# A nanobody against a Kyrpidia FeS cluster biogenesis protein

A surface that mixes hydrocarbon with charge poses a chemical problem: a binder must cover the nonpolar patches without stranding the polar groups beside them. The FeS cluster biogenesis domain-containing protein from Kyrpidia presents such a site, where a helix and neighboring strands place leucines and aromatic rings among acids and arginines.

All structures and binding outcomes here are computed, and none has been checked by experiment.

Target sequence: MTVSPEARRYILDLARAEERPWHGVRLQVIPGCGGLRFILSLDDPRPGDTEITASELTILADPFSATFLDELVVDYSAEEDDLTFRHPDSFGSSC

Starting nanobody: QVQLQESGGGLVQPGGSLRLSCAASGTKQGLLFAGWYRQAPGKERELVASIRGRGDTKYAESVEGRFTISRDNVKNTLYLQMNSLKPEDTAMYYCRDHLTRSWGQGTQVTVSS

The two are predicted to dock like this:
């Protein structure tokens, strides 16, 4: 899993706004009609999670989502002011 | 499931003002990172304004000084105050929650004499 320096900064800015304690950034992969959708949340570890470190971020993923982590690239788009996700099996947005 | 509902669009004369609203439901974290986007017929969607968790804002050059993005964390609502509207601001305006990557259905803004 690759997280660019800009993406890491964006995620940390998000986390500073959260007042509740959290341990990591949950990545959830949801199959869609055009490929894969990627969702982030701030969360604590749950039974069965895979936990990895990428660019000094703690990443949490359920067993299904964890199968995508190795080839996932997370970057930041200044044009969109948003994260971008690239994976060999991804088609971006849903239909 | 997160649902986003835009409102406040309409027909307005050049130089007029509108205030768009985007109410979020089904999210525990609210609209911490969110933005307004627009798409005119035959054009690609573009960022209009975004806001981050600490209140930092970013604007497209074409709207800076005329539009103001804001957020009400109690009501879980995102706003776009649009002043000094021009015909080129005519577009469908969309709200986006960057955490869940959800879109609203859009609200039409038409600026015409």
């Amino acid at each position: 899993m690759t997280v660019s320096p800009e993406a890491r900064r964006y995620i940390l800015d998000l986390a500073r706004a959260e007042e509740r304690p959290w341990h990591g950034v949950r990545l959830q992969v949801i199959p869609g009609c055009g490929g894969l959708r990627f969702i982030l949340s701030l969360d604590d570890p749950r039974p069965g999670d895979t936990e990895i470190t990428a660019s000094e971020l703690t990443i949490l993923a359920d067993p299904f989502s964890a199968t995508f982590l190795d080839e996932l690239v997370v970057d930041y788009s200044a044009e969109e002011d948003d994260l971008t996700f690239r994976h060999p099996d991804s088609f971006g947005s849903s239909c | 499931q997160v649902q986003l509902q835009e409102s406040g669009g309409g027909l307005v004369q050049p130089g007029g003002s509108l205030r768009l609203s985007c109410a979020a439901s089904g999210t525990k974290q609210g609209l911490l990172f969110a933005g307004w986007y627009r798409q005119a017929p035959g054009k690609e969607r573009e960022l209009v304004a975004s806001i981050r968790g600490r209140g930092d804002t970013k604007y497209a050059e074409s709207v800076e000084g005329r539009f103001t993005i804001s957020r009400d964390n109690v009501k879980n609502t995102l706003y776009l105050q649009m002043n000094s509207l021009k015909p080129e601001d005519t577009a469908m305006y969309y709200c986006r929650d960057h955490l869940t990557r959800s879109w609203g259905q859009g609200t039409q803004v038409t600026v015409s004499s």

Numbering is sequential along each chain and follows no antibody scheme. Every mutation is in the binder, and each design is built on and compared with the incumbent, the best design so far.

## 1. Arg54Gln and Arg101Gln

Arg54 in CDR2 lies against another positive side chain, target Arg16. Arg101 in CDR3 hydrogen-bonds to the backbone of target Leu83 and rests on Phe85.

Predicted binding is stronger with the two glutamines, and this design becomes the incumbent. Gln54 only grazes target Arg16, while Gln101 meets target Arg37, Phe38 and Phe85 and bonds to the Phe38 backbone. Relief of repulsion and the new strand contact could each contribute.

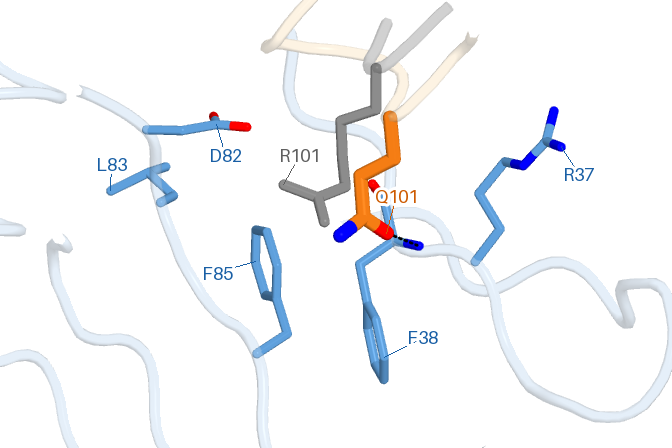
Arg101Gln near target Arg37, Phe38 and Phe85, with the old side chain gray, the new one orange and target residues blue. Here and below, any dashes link polar atoms that lie close in one sampled model; the discussion ignores those that don't recur across predictions.

## 2. Phe33His and Thr100Ser

Phe33 in CDR1 contacts target Tyr10, Asp13 and Leu14 on the helix. Thr100 in CDR3 touches target Ile39.

The predicted effect is strongly positive, and both mutations are carried forward. His33 still covers target Tyr10 and Leu14 but also hydrogen-bonds to Tyr10 and Asp81, as a phenyl ring cannot. Ser100 keeps the Ile39 contact and adds a backbone hydrogen bond to target Arg37. Elsewhere, binder Lys28 pairs with target Asp43, and binder Tyr37 releases the backbone of target Glu80. A polar ring seems suited to this mixed surface, though the credit cannot be divided.

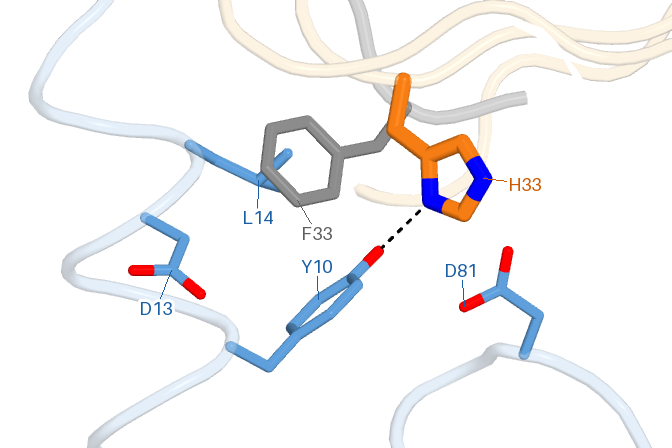
Phe33His among target Tyr10, Asp13, Leu14 and Asp81.

## 3. Arg96Leu

Arg96 in CDR3 forms a salt bridge with target Asp82.

Predicted binding is essentially unchanged, so the incumbent stays. Leu96 finds no lasting partner and the Lys28 bridge also lapses, but binder Gly30 and Leu32 gain contacts with target Glu18, Leu14 and Ala17. Either the Arg96 bridge is worth little or these gains offset it.

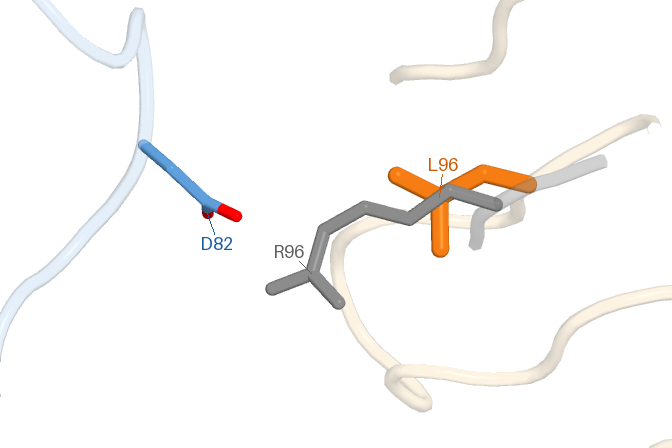
Arg96Leu beside target Asp82.

## 4. Gln29Asn

Gln29 in CDR1 lies along target Ser41 and Leu42 and hydrogen-bonds to the Leu42 backbone.

The variant is predicted to bind better and takes over as incumbent. Asn29 preserves those interactions and adds a hydrogen bond to target Glu18, while binder Lys28 and Leu32 settle against target Ser41 and Ala17. One methylene fewer apparently places the amide where it can serve both partners.

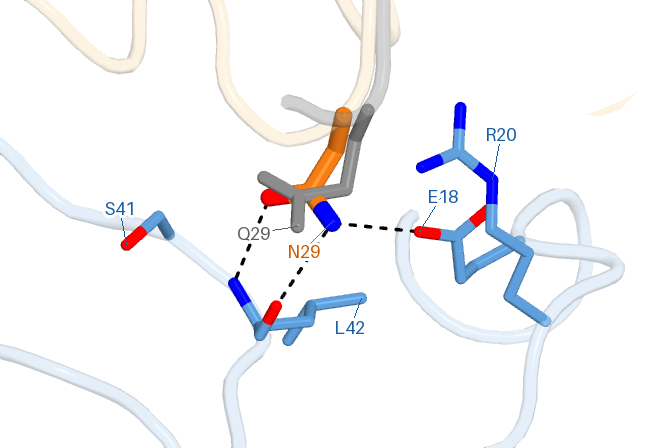
Gln29Asn with target Glu18, Arg20, Ser41 and Leu42.

## 5. Arg96Leu and Leu99Thr

Arg96 pairs with target Asp82. Leu99 in CDR3 nestles against target Leu14 and Leu40, and shares a backbone-to-backbone hydrogen bond with Leu40.

The combination is computed to be highly unfavorable, and no reliable binding geometry emerges. Arg96Leu alone was neutral in the previous incumbent, so suspicion falls on threonine, which is short and polar for a place between leucines.

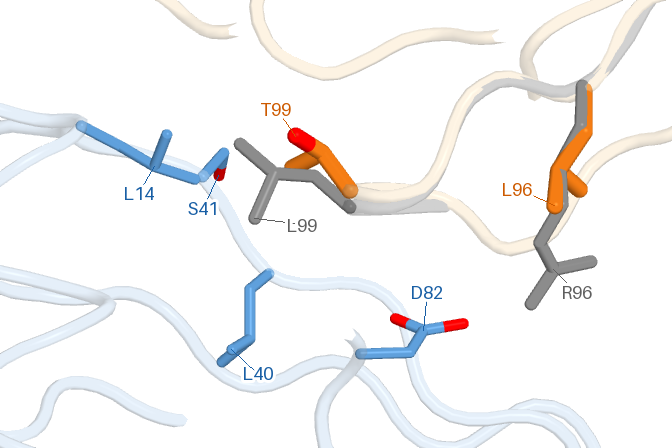
Leu99Thr and Arg96Leu laid onto the earlier design's pose, with target Leu14, Leu40, Ser41 and Asp82.

## 6. Leu99Val

The leucine that spans target Leu14 and Leu40 is shortened but stays nonpolar.

Predicted binding is much weaker. Val99 scarcely reaches either leucine, and the nanobody shifts: its Lys28 leaves target Asp43 and its Tyr37 returns to target Glu80. Hydrophobicity alone is evidently insufficient, and the position probably needs leucine's reach.

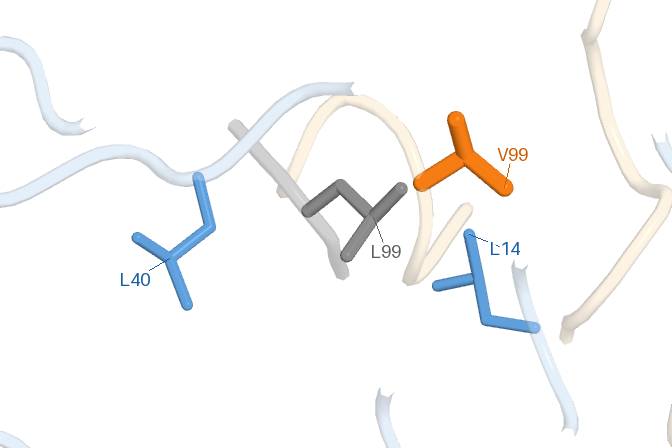
Leu99Val beside target Leu14 and Leu40.

## 7. Leu32Ser and Leu99Arg

Leu32 in CDR1 covers target Ala17, while Leu99 bridges target Leu14 and Leu40.

The predicted effect is strongly negative. In a displaced pose, Ser32 hardly meets Ala17, and Arg99 touches Leu14 and pairs with target Glu18 but loses Leu40. The new salt bridge appears to be a poor exchange for nonpolar packing and a backbone bond.

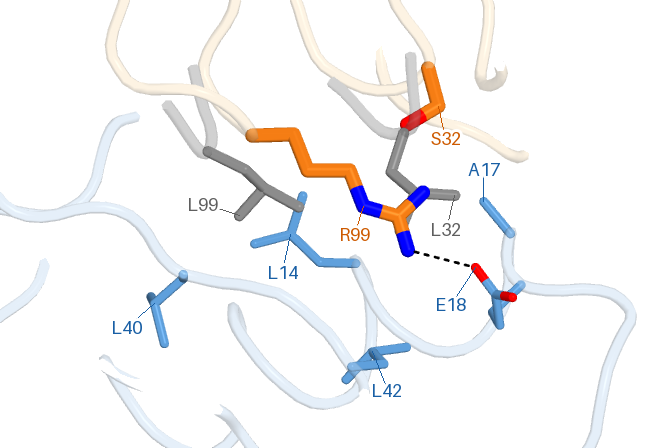
Leu99Arg and Leu32Ser with target Leu14, Ala17, Glu18, Leu40 and Leu42.

## 8. Ser50His and Ser100Tyr

Ser50 in CDR2 just brushes target Asp81. Ser100 touches target Ile39 and bonds through its backbone to target Arg37.

This design is predicted to bind far worse, with no dependable placement on the target. Crowding is plausible when rings replace two serines, but either might be responsible.

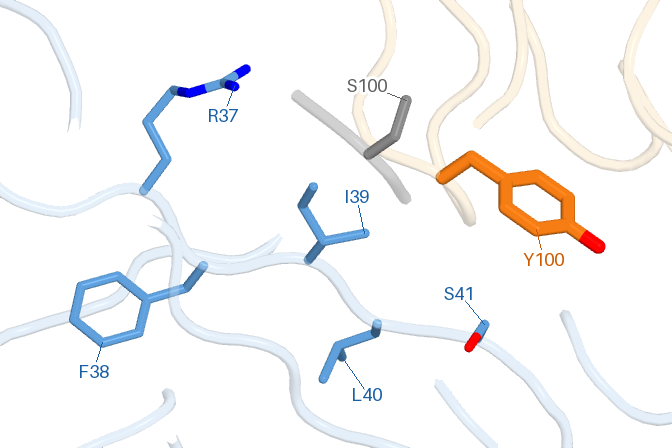
Ser100Tyr along the target strand from Arg37 to Ser41.

## 9. Leu32Gly and His33Ser

Leu32 rests on target Ala17. His33 hydrogen-bonds to target Tyr10 and Asp81 and touches Leu14.

Together the mutations are computed to be very unfavorable. Gly32 offers only a faint contact with target Leu14, and Ser33 retains Tyr10 and Leu14 but loses Asp81. Shrinking both neighbors probably leaves the helix poorly covered.

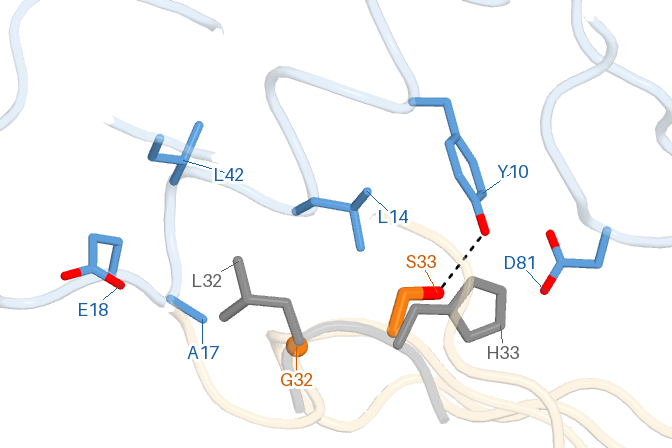
His33Ser and Leu32Gly near target Tyr10, Leu14, Ala17 and Asp81.

## 10. Ser50Trp and Ser100Lys

Ser50 sits at the edge of target Asp81, and Ser100 adjoins target Arg37 and Ile39.

Predicted binding is far weaker, and the complex cannot be modelled with confidence. Tryptophan may not fit, and lysine would bring positive charge near Arg37, but neither explanation is tested alone.

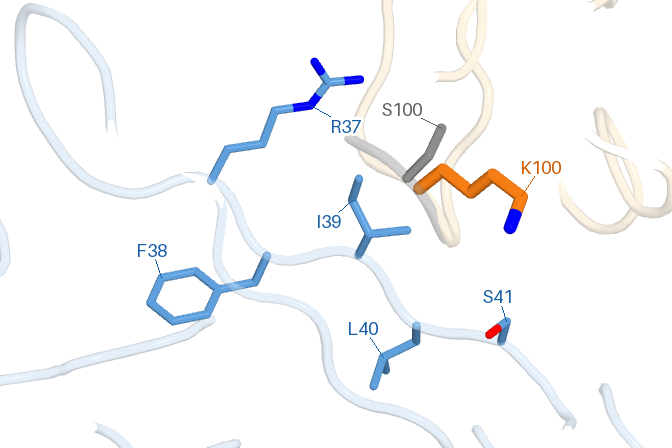
Ser100Lys laid onto the earlier design's pose, beside target Arg37 through Ser41.

## 11. Leu32Arg

Leu32 makes a nonpolar contact with target Ala17.

Here the predicted effect is markedly negative. Arg32 still touches Ala17 and gains a salt bridge with target Glu19, yet the nanobody moves and its Lys28 loses target Ser41 and Asp43. A long charged chain seems to support the incumbent's orientation less well than leucine.

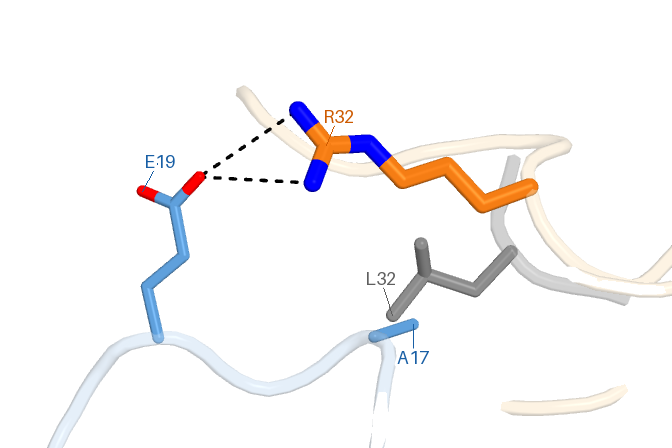
Leu32Arg near target Ala17 and Glu19, with the old binder laid onto the new pose.

## 12. His33Lys and Ser100Thr

His33 links target Tyr10 and Asp81 and touches Leu14. Ser100, which meets target Arg37 and Ile39, reverts to its starting identity.

The pair is predicted to bind much worse and yields no trustworthy pose. Threonine was compatible with docking in the starting design, so lysine is the likelier cause. Its flexible chain may be unable to reproduce the ring's hydrogen-bonding geometry.

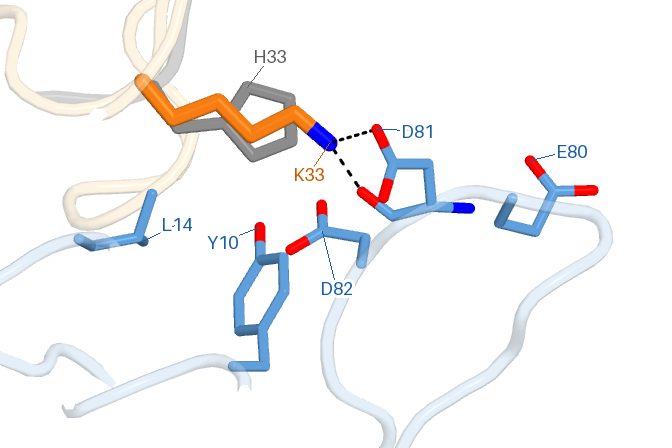
His33Lys with target Tyr10, Leu14, Glu80, Asp81 and Asp82.

## 13. Gly53Glu and Ser100Arg

Gly53 in CDR2 skims target Asp13, Leu14 and Ala17. Ser100 lies against target Arg37 and Ile39.

These changes are computed to be strongly unfavorable. The pose shifts, with Glu53 bonding to the Ala17 backbone and Arg100 making no persistent contact. Added bulk beside the helix and the lost strand contacts could both matter.

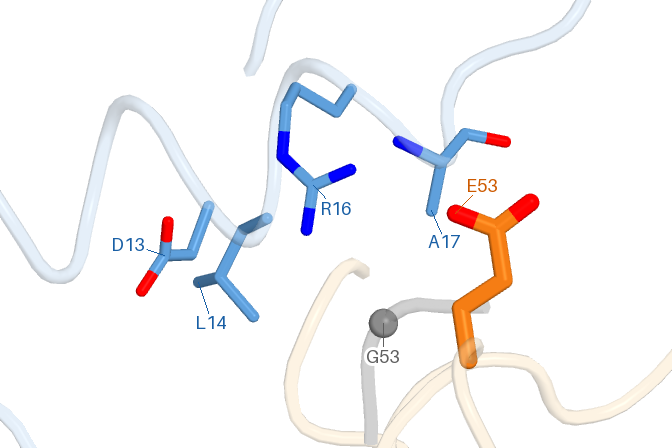
Gly53Glu beside target Asp13, Leu14, Arg16 and Ala17.

## 14. His33Trp

The imidazole that contacts target Tyr10, Leu14 and Asp81 gives way to a larger ring system.

Predicted binding is much weaker. Trp33 spreads onto target Tyr76, Asp82 and Leu83 and still bonds to Asp81, but no longer to Tyr10. Binder Arg52 loses its polar links to target Tyr76 and Asp81, suggesting that the indole gains surface at its neighbor's expense.

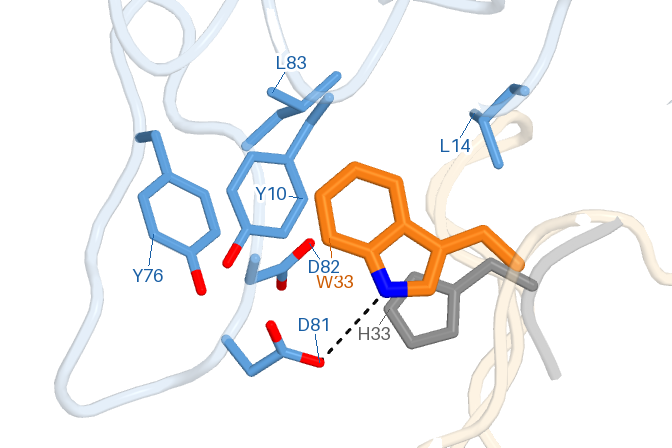
His33Trp among target Tyr10, Leu14, Tyr76, Asp81, Asp82 and Leu83.

## 15. His33Met and Arg96Asn

His33 hydrogen-bonds to target Tyr10 and Asp81, and Arg96 pairs with target Asp82.

The predicted effect is severely negative, leaving no credible docked structure. Because position 96 tolerated leucine, the likelier culprit is methionine, which lacks both histidine's ring and its polar nitrogens. Asparagine's share remains unknown.

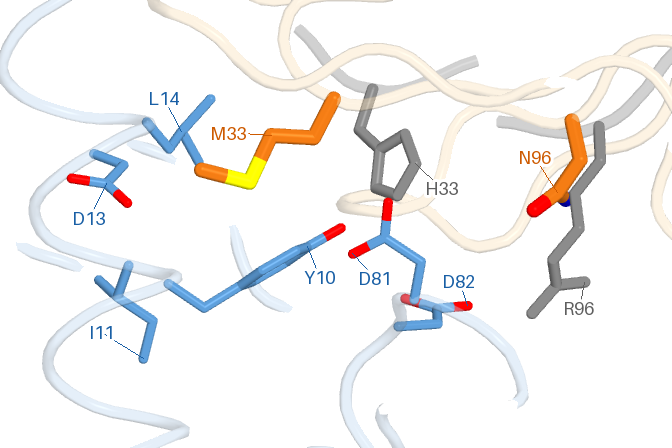
His33Met and Arg96Asn near target Tyr10, Leu14, Asp81 and Asp82.

## 16. Arg52Met

Arg52 in CDR2 lies across target Tyr10 and Leu14, forms salt bridges with Asp13 and Asp81, and hydrogen-bonds to Tyr76.

This variant is predicted to bind worse. Met52 keeps the packing against Tyr10 and Leu14 but none of the polar interactions. It imitates arginine's hydrocarbon stem, so the deficit most likely reflects the missing guanidinium group.

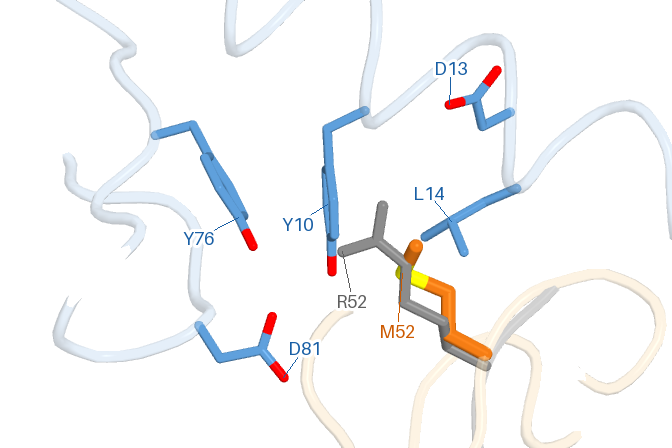
Arg52Met with target Tyr10, Asp13, Leu14, Tyr76 and Asp81.

## 17. Asn29His

Asn29 hydrogen-bonds to target Glu18 and the Leu42 backbone, and touches Ser41.

The substitution is computed to be unfavorable. His29 keeps the Glu18 bond and reaches target Arg20 and Trp22, but gives up Ser41 and the backbone bond. Glutamine and asparagine both make that bond, so an amide appears to suit this strand better.

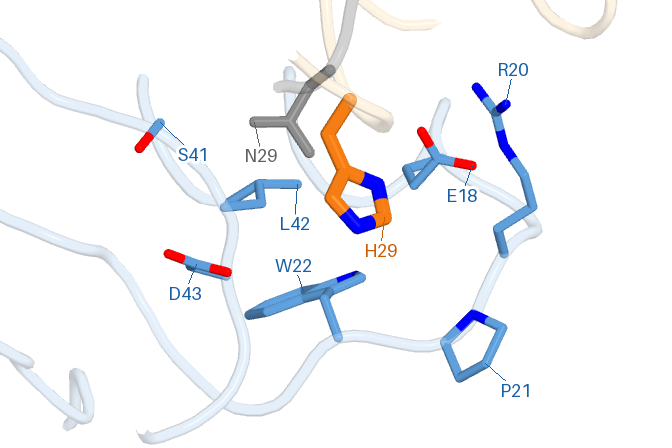
Asn29His near target Glu18, Arg20, Trp22, Ser41 and Leu42.

## 18. Arg52Leu and Ser100Glu

Arg52 engages target Asp13, Asp81 and Tyr76, while Ser100 contacts target Arg37 and Ile39.

Predicted binding is far weaker. Leu52 touches target Tyr10, Asp13 and Leu14 without polar bonds. Glu100 retains the backbone bond to Arg37 but forms no salt bridge and loses Ile39. Removing the guanidinium probably costs as before, and either leucine's shape or the glutamate may deepen the loss.

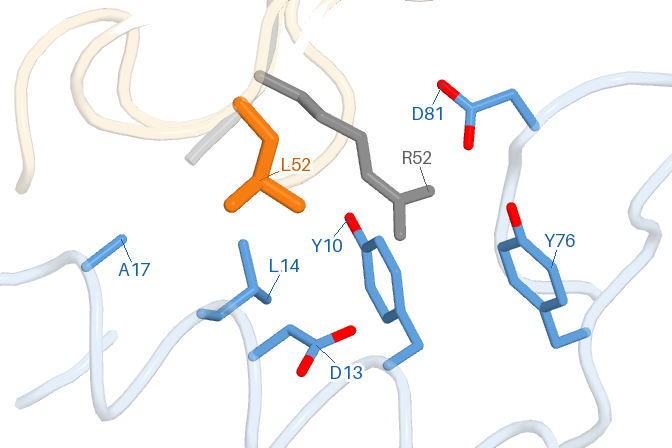
Arg52Leu with target Tyr10, Asp13, Leu14, Tyr76 and Asp81.

## 19. Gln54Asn and His98Gly

In the incumbent, Gln54 rests against target Arg16 and Ala17, and His98 in CDR3 hydrogen-bonds to target Asp82.

The design is predicted to bind much worse, and its position on the target is uncertain. Glycine removes a polar contact and may loosen the loop just before Leu99, although the shorter amide could also contribute.

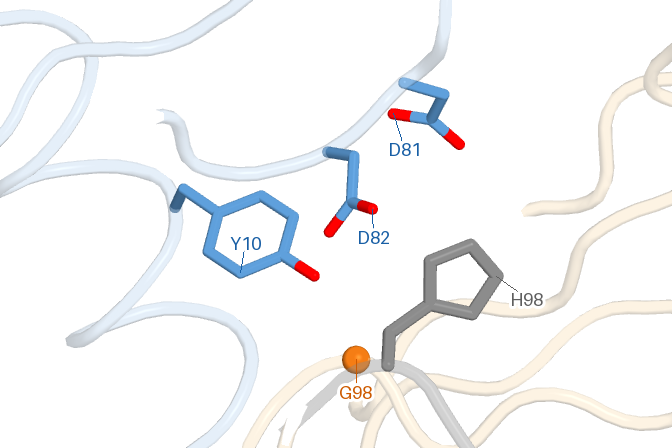
His98Gly beside target Tyr10, Asp81 and Asp82.

## What the target asks of a binder

The best design is design 4, which carries Gln29Asn, Phe33His, Arg54Gln, Thr100Ser and Arg101Gln. It is predicted to bind far better than the starting nanobody, with a confidently modelled interface.

Final sequence: QVQLQESGGGLVQPGGSLRLSCAASGTKNGLLHAGWYRQAPGKERELVASIRGQGDTKYAESVEGRFTISRDNVKNTLYLQMNSLKPEDTAMYYCRDHLSQSWGQGTQVTVSS

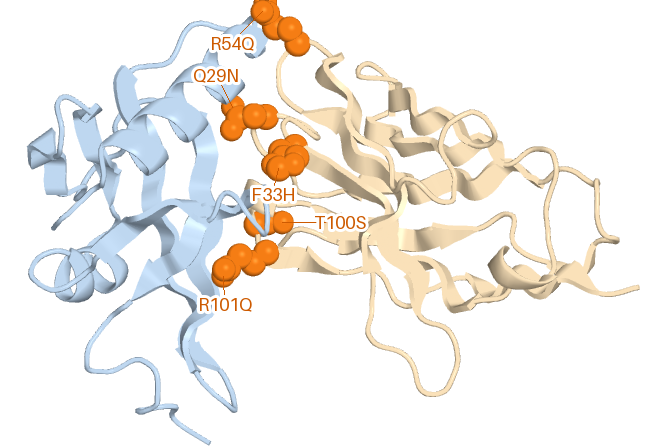
The final complex, with the target pale blue, the binder pale orange and side chains that differ from the start shown as orange spheres.

The predictions favor a nonpolar anchor surrounded by well-fitted polar groups. Binder Leu99 spans target Leu14 and Leu40, and Leu32 covers target Ala17. Position 33 prefers a compact polar ring that bonds to both target Tyr10 and Asp81. Position 52 favors arginine, whose stem packs while its tip joins target Asp13 and Asp81. Position 29 favors a short amide between target Glu18 and the Leu42 backbone.

With less certainty, since they were changed only in pairs, the predictions support glutamine at binder positions 54 and 101, histidine at 98, and small residues at 50, 53 and 100. The salt bridge from binder Arg96 appears dispensable.

They disfavor shortening Leu99, putting charge in place of either leucine, enlarging His33 and neutralizing Arg52. An added contact is no assurance of progress: new salt bridges and a broader aromatic footprint both appear in designs with much weaker predicted binding, where they come at the cost of interactions already in place.